# Shaping a minibinder for coproporphyrinogen III oxidase

This site on coproporphyrinogen III oxidase from Bacillota mixes aromatic rings and leucines with acidic and basic side chains. A binder must cover the oily surfaces while giving any charges it buries a substitute for water. Here a helical minibinder of 68 residues faces that problem. Every structure and binding outcome below is computed rather than measured.

Target sequence: MGLVHQFAIIPKDSDVSMVSSDMDSVSISDMIIQYIGDSLKWISTTWNGKRLQNGISYYGFSFIEDGEITKLKNILKQWVELFRLSPDEFYLTGEFLLDEERYENILVKKGEIIKNLNSCIYICEKAINEGKRVLHNGI

Starting binder: GPHERELAYLEEGKARAADYIRDMLEYYPGNYSPRRKRAMLEYLAEVERVTSYQEPKAAAPRFQERMQ

Here is the predicted structure of the unmutated complex.
Amino acid sequence: MGLVHQFAIIPKDSDVSMVSSDMDSVSISDMIIQYIGDSLKWISTTWNGKRLQNGISYYGFSFIEDGEITKLKNILKQWVELFRLSPDEFYLTGEFLLDEERYENILVKKGEIIKNLNSCIYICEKAINEGKRVLHNGI
Amino acid sequence: GPHERELAYLEEGKARAADYIRDMLEYYPGNYSPRRKRAMLEYLAEVERVTSYQEPKAAAPRFQERMQ
Repeated sequence: MGLVHQFAIIPKDSDVSMVSSDMDSVSISDMIIQYIGDSLKWISTTWNGKRLQNGISYYGFSFIEDGEITKLKNILKQWVELFRLSPDEFYLTGEFLLDEERYENILVKKGEIIKNLNSCIYICEKAINEGKRVLHNGI
Repeated sequence: GPHERELAYLEEGKARAADYIRDMLEYYPGNYSPRRKRAMLEYLAEVERVTSYQEPKAAAPRFQERMQ
């Protein structure tokens, strides 16, 4: 298992910065987060509890609130629709490996990616319906 | 050369890691024992000195281990 990002539901006035085992949460591979990463810059979040920025706090945590949760949900829905077009297994182009002078190729399973993205969409929907926040916890 | 975009990406990653450490030390100075503060400063120094082809992501697991 590689590095993951976690997305959890927290109350609006909570200062929780870490996901615990009793929280409603999902884990998304860092590889997927990076692959869709430019689109995540289209939402505004509160980084590390204090700093409003575009995107997510890659190493820290991000509060995703109000209309930004809906934006995240809609972005993820579109990625699910794009991934539906893929073969059952396929390669994602990862990072450029400077010392090997090549891009990393990562074999992934469509079903697993879509399942994980749909779980994150469910977290977003539940947070919206309950008037809560989404906590993103980075790597 | 052909590496320029990828080198810029490495520098962005280093900046992200450094910004996180600075944010934690600035916003939550009371949350960390002296041992953890030393570990955070060591990690920050390691990130700033990265000159290999290794990515800042490889350094992140060491930071997380030090904070446990």

Each trial makes one change to the incumbent, the best binder so far, and only a predicted improvement is kept.

## The third helix and the edge of the interface

Lys57Asn replaces a third-helix lysine that forms salt bridges with target Asp30 and Glu95 and rests against Tyr58. Which way does affinity move?

Prediction: Sharply downward. No dependable bound arrangement emerges, probably because asparagine lacks the reach and charge to engage those acids.

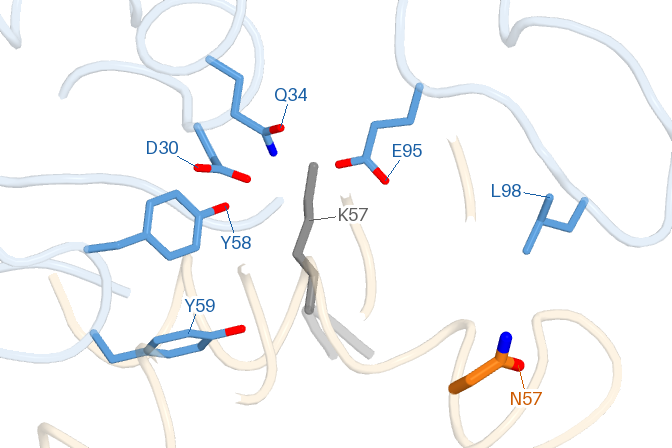
Lys57Asn near target Asp30, Tyr58 and Glu95, with the old side chain gray, the new one orange and target residues blue. The close-ups each come from a single predicted structure, whose polar contacts are dashed; the discussion ignores those that don't recur across predictions.

Tyr53Arg replaces a ring on the same helix that lies against target Leu98. Does it reduce affinity?

Prediction: Yes, affinity seems to fall steeply. The binder's placement becomes uncertain. In the incumbent's present pose, this position faces a leucine, which plausibly suits a ring better than a charge.

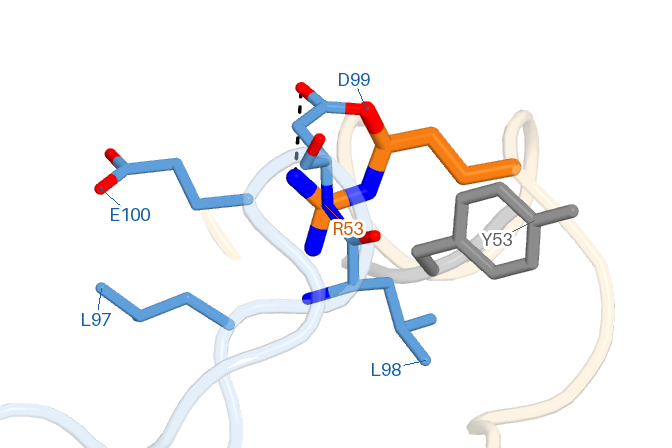
Tyr53Arg beside target Leu97, Leu98 and Asp99.

Leu7Tyr enlarges a first-helix residue that has no consistent target contact. Does this push affinity up or down?

Prediction: Neither, it seems. Tyrosine also finds no lasting partner, which may explain the tolerance. Elsewhere, binder Tyr53 meets target Phe96, while binder Tyr28 leaves target Phe61.

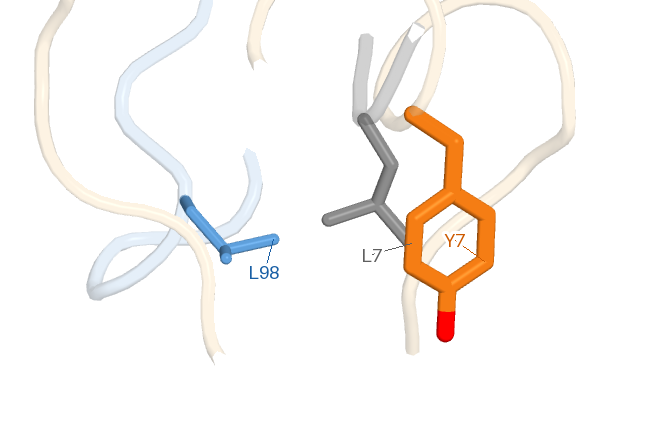
Leu7Tyr near target Leu98.

Lys57Gly removes the side chain that bridges target Asp30 and Glu95. Is this variant predicted to bind more strongly?

Prediction: No, it appears to bind far more weakly. The complex is poorly defined. Glycine offers neither charge nor side-chain packing, and may also loosen the helix.

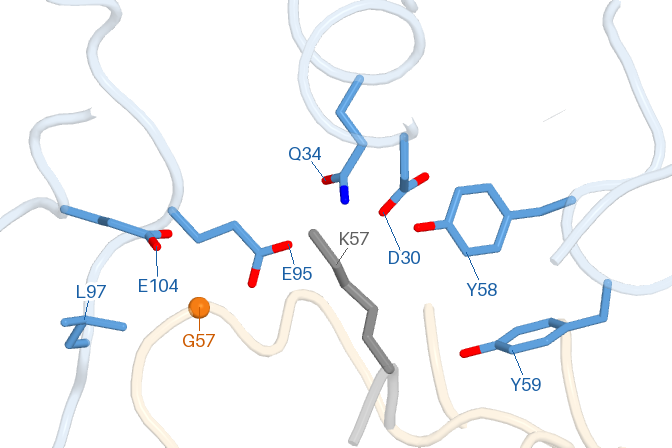
Lys57Gly with target Asp30, Tyr58 and Glu95.

Lys57Ser puts a small hydroxyl group in place of the same acid-pairing lysine. Is the binder likely to become stickier?

Prediction: No, likely much less sticky. No reliable contacts can be assigned. Serine can hydrogen bond, but is presumably too short to reach lysine's partners.

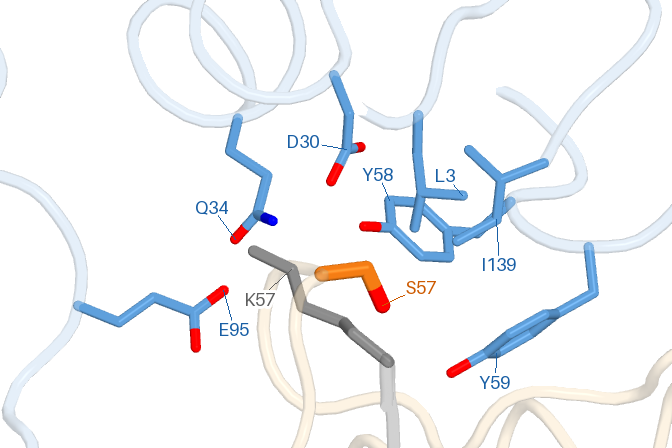
Lys57Ser among target Asp30, Gln34, Tyr58 and Glu95.

## Along the first helix

Asp23Tyr replaces an aspartate that touches and hydrogen bonds to target Asn48 and forms a salt bridge with Arg51. In which direction does affinity go?

Prediction: Far downward. The variant has no clear docking position. A bulky neutral ring cannot keep the salt bridge and may crowd this polar spot.

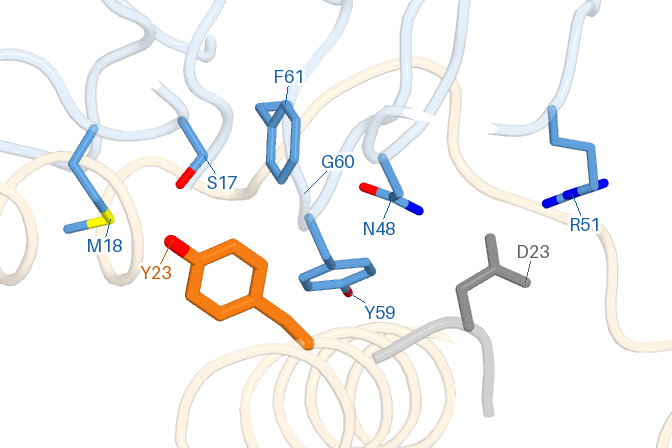
Asp23Tyr near target Asn48, Arg51 and Phe61.

His3Arg places a positive charge where histidine makes no regular contact with the target. Does it lower affinity?

Prediction: No, affinity seems steady. Arg3 forms a salt bridge with target Glu101, and binder Tyr53 touches target Phe96. The new charge pair may only repay the cost of displacing water, and the change is not kept.

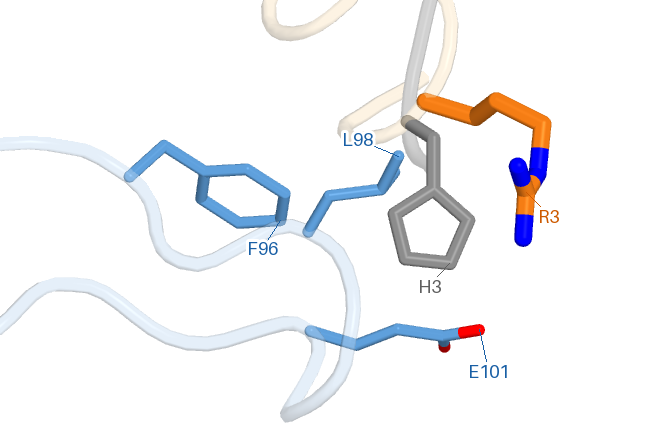
His3Arg with target Phe96, Leu98 and Glu101.

## Around target Tyr58 and Tyr59

Ala17Thr enlarges a first-helix alanine that sits against target Tyr59. Would you expect affinity to go up or down?

Prediction: Down. The new contacts are uncertain. Threonine's branched, polar side chain may fit the ring less neatly than a methyl group, and it is less suited to a helix.

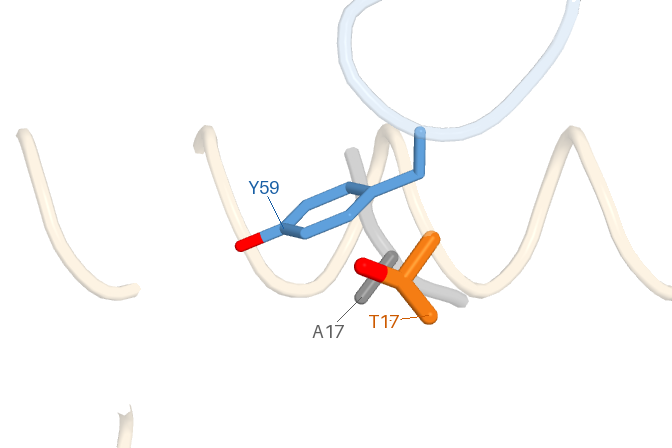
Ala17Thr beside target Tyr59.

Pro56Leu replaces a third-helix proline whose backbone hydrogen bonds to target Tyr59. Is the variant expected to bind more strongly?

Prediction: Yes, much more strongly, and it displaces the starting design as incumbent. Leu56 trades the hydrogen bond for packing against Tyr59, and the binder shifts. Binder Pro2 and Met24 now meet target Phe96 and Phe61, respectively, although binder Glu6 approaches the like-charged target Glu95.

Binder Arg16 and Ala60 lose their respective contacts with target Tyr58 and Tyr59, and binder Tyr28 loses its hydrogen bond to the target's Asn48 backbone. Better nonpolar packing across the shifted interface probably outweighs these costs.

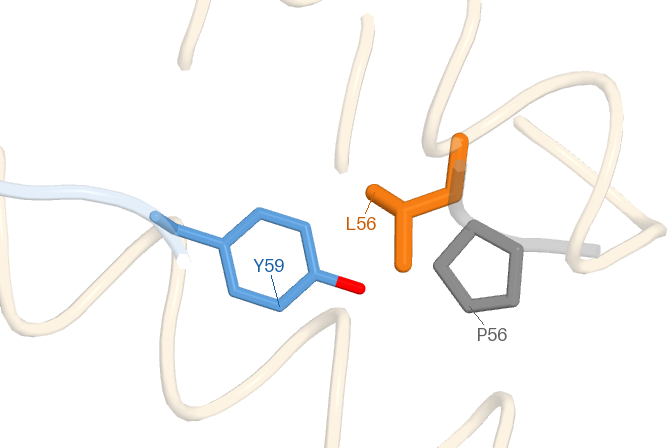
Pro56Leu beside target Tyr59.

Lys57Gly now removes a lysine that touches target Leu3 and Ile139, pairs with Asp30 and hydrogen bonds to Tyr58. Is it likely to make this incumbent stickier?

Prediction: No, likely far less sticky. No convincing complex forms, suggesting that lysine's long stem and charged tip matter in both poses.

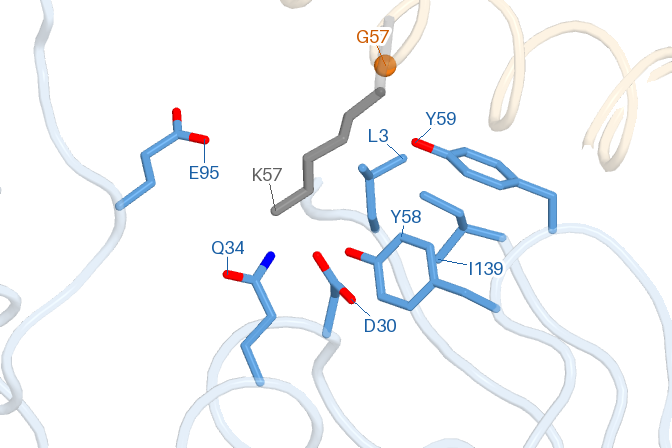
Lys57Gly among target Leu3, Asp30, Tyr58 and Ile139.

## Beside target Lys50

Tyr27Gln replaces a first-helix ring lying against target Lys50. Which way does affinity shift?

Prediction: Steeply downward. The bound geometry is unresolved. An aromatic face can cover lysine's hydrocarbon stem, which a flexible amide probably does poorly.

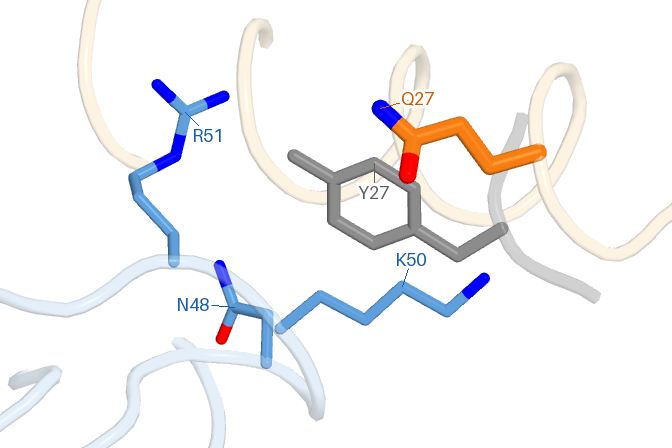
Tyr27Gln near target Asn48, Lys50 and Arg51.

Tyr27Asp offers target Lys50 an acid in place of that ring. Does this reduce affinity?

Prediction: Yes, affinity seems to drop greatly. With no trustworthy pose, no salt bridge can be identified. A short acid apparently cannot replace the ring's broad surface, even beside a positive charge.

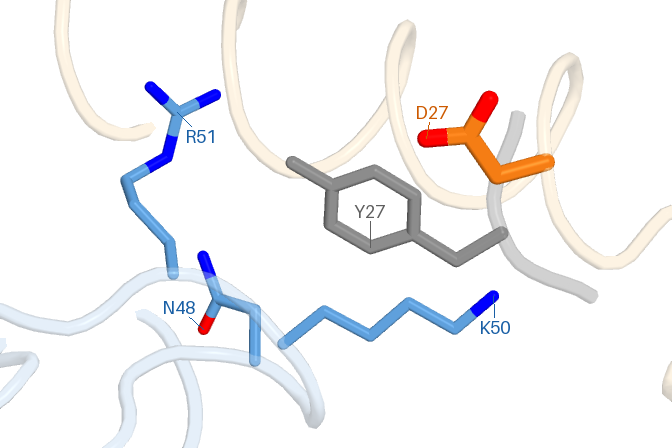
Tyr27Asp near target Asn48, Lys50 and Arg51.

## The target's Glu95 to Glu101 stretch

His3Arg, made with Leu56 in place, replaces a histidine that now touches target Leu98. Does it push affinity up or down?

Prediction: Up, and Arg3 joins the incumbent. Arginine touches Leu98 too, so the contacts do not explain the gain. The shifted pose may be why this previously neutral change now helps.

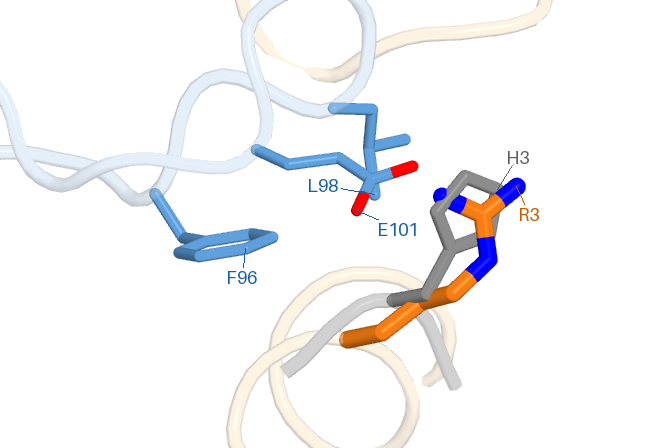
His3Arg with target Phe96, Leu98 and Glu101.

Tyr53Arg replaces a tyrosine that now hydrogen bonds to target Gln34 and leans on Glu95. Is stronger binding predicted?

Prediction: Yes, it appears far stronger, and Arg53 is kept. Arginine still lies against Glu95 and adds a salt bridge to it. The reversal from the earlier trial likely arises because this position now faces an acid instead of a leucine.

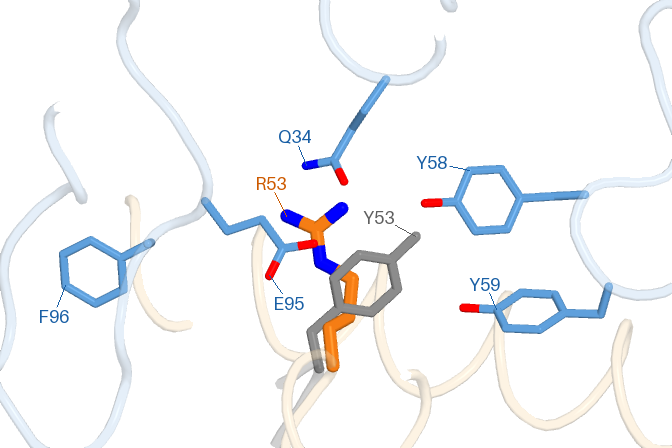
Tyr53Arg near target Gln34, Glu95 and Phe96.

Arg53Ser shortens the side chain that touches and pairs with target Glu95. Is the binder likely to be stickier?

Prediction: No, likely much less sticky. Its position on the target becomes doubtful, consistent with a need for both length and positive charge here.

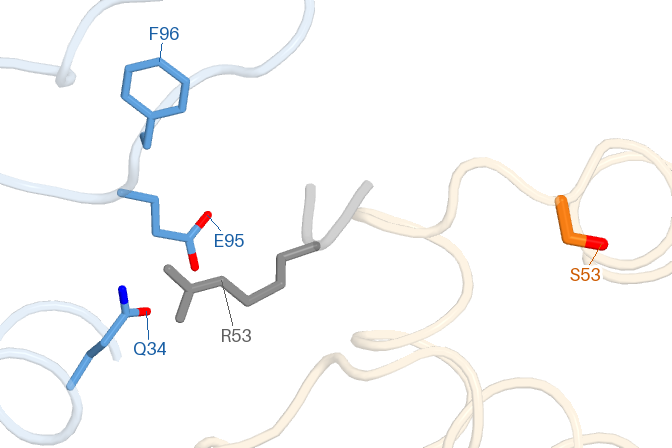
Arg53Ser near target Gln34, Glu95 and Phe96.

## The middle of the first helix

Gly13Leu adds a side chain where glycine only grazes target Tyr59. Where does affinity move?

Prediction: Downward. Leu13 contacts target Tyr58, and binder Asp19, Tyr28 and Arg53 gain polar links to target Arg51, Asn48 and Gln34, respectively. Meanwhile, binder Tyr20, Tyr28 and Gln54 lose their respective contacts with target Phe61, Asp15 and Leu97. The added bulk may nudge the helix into a poorer overall fit.

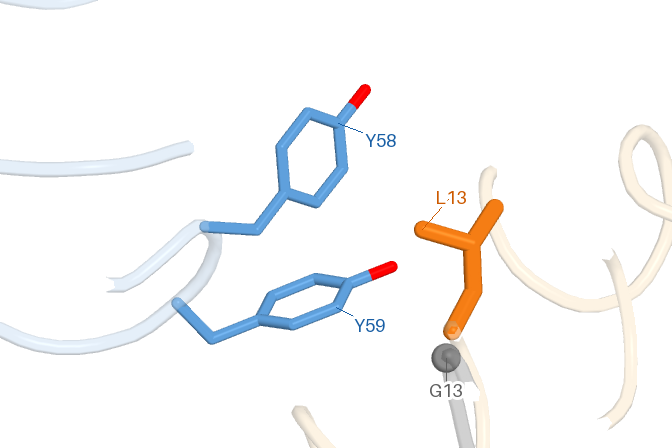
Gly13Leu beside target Tyr58 and Tyr59.

## The whole interface

The best design carries His3Arg, Tyr53Arg and Pro56Leu. It ranks far above the start in predicted binding, and its interface is modelled with confidence.

Final binder: GPRERELAYLEEGKARAADYIRDMLEYYPGNYSPRRKRAMLEYLAEVERVTSRQELKAAAPRFQERMQ

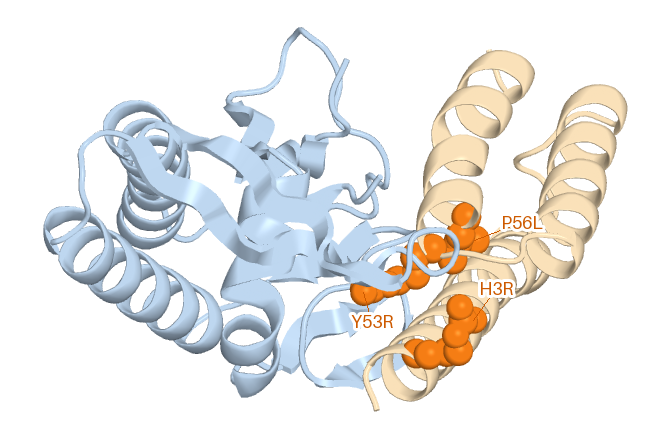
The final complex, with the target pale blue, the binder pale orange and side chains that differ from the start as orange spheres.

On the binder's third helix, the predictions favor nonpolar Leu56 against target Tyr59, and long positive side chains facing the target's acids: Lys57 at Asp30 and Glu95, and Arg53 at Glu95. On the first helix they favor Arg3, which reaches target Leu98 and Glu101 in the final model. Both arginines help only in designs that already carry Leu56.

The predictions also favor acidic Asp23 by target Asn48 and Arg51, aromatic Tyr27 against target Lys50, and small residues at binder positions 13 and 17. They argue against short neutral side chains at 53 and 57, losing the ring at 27, and adding bulk at 13, 17 or 23.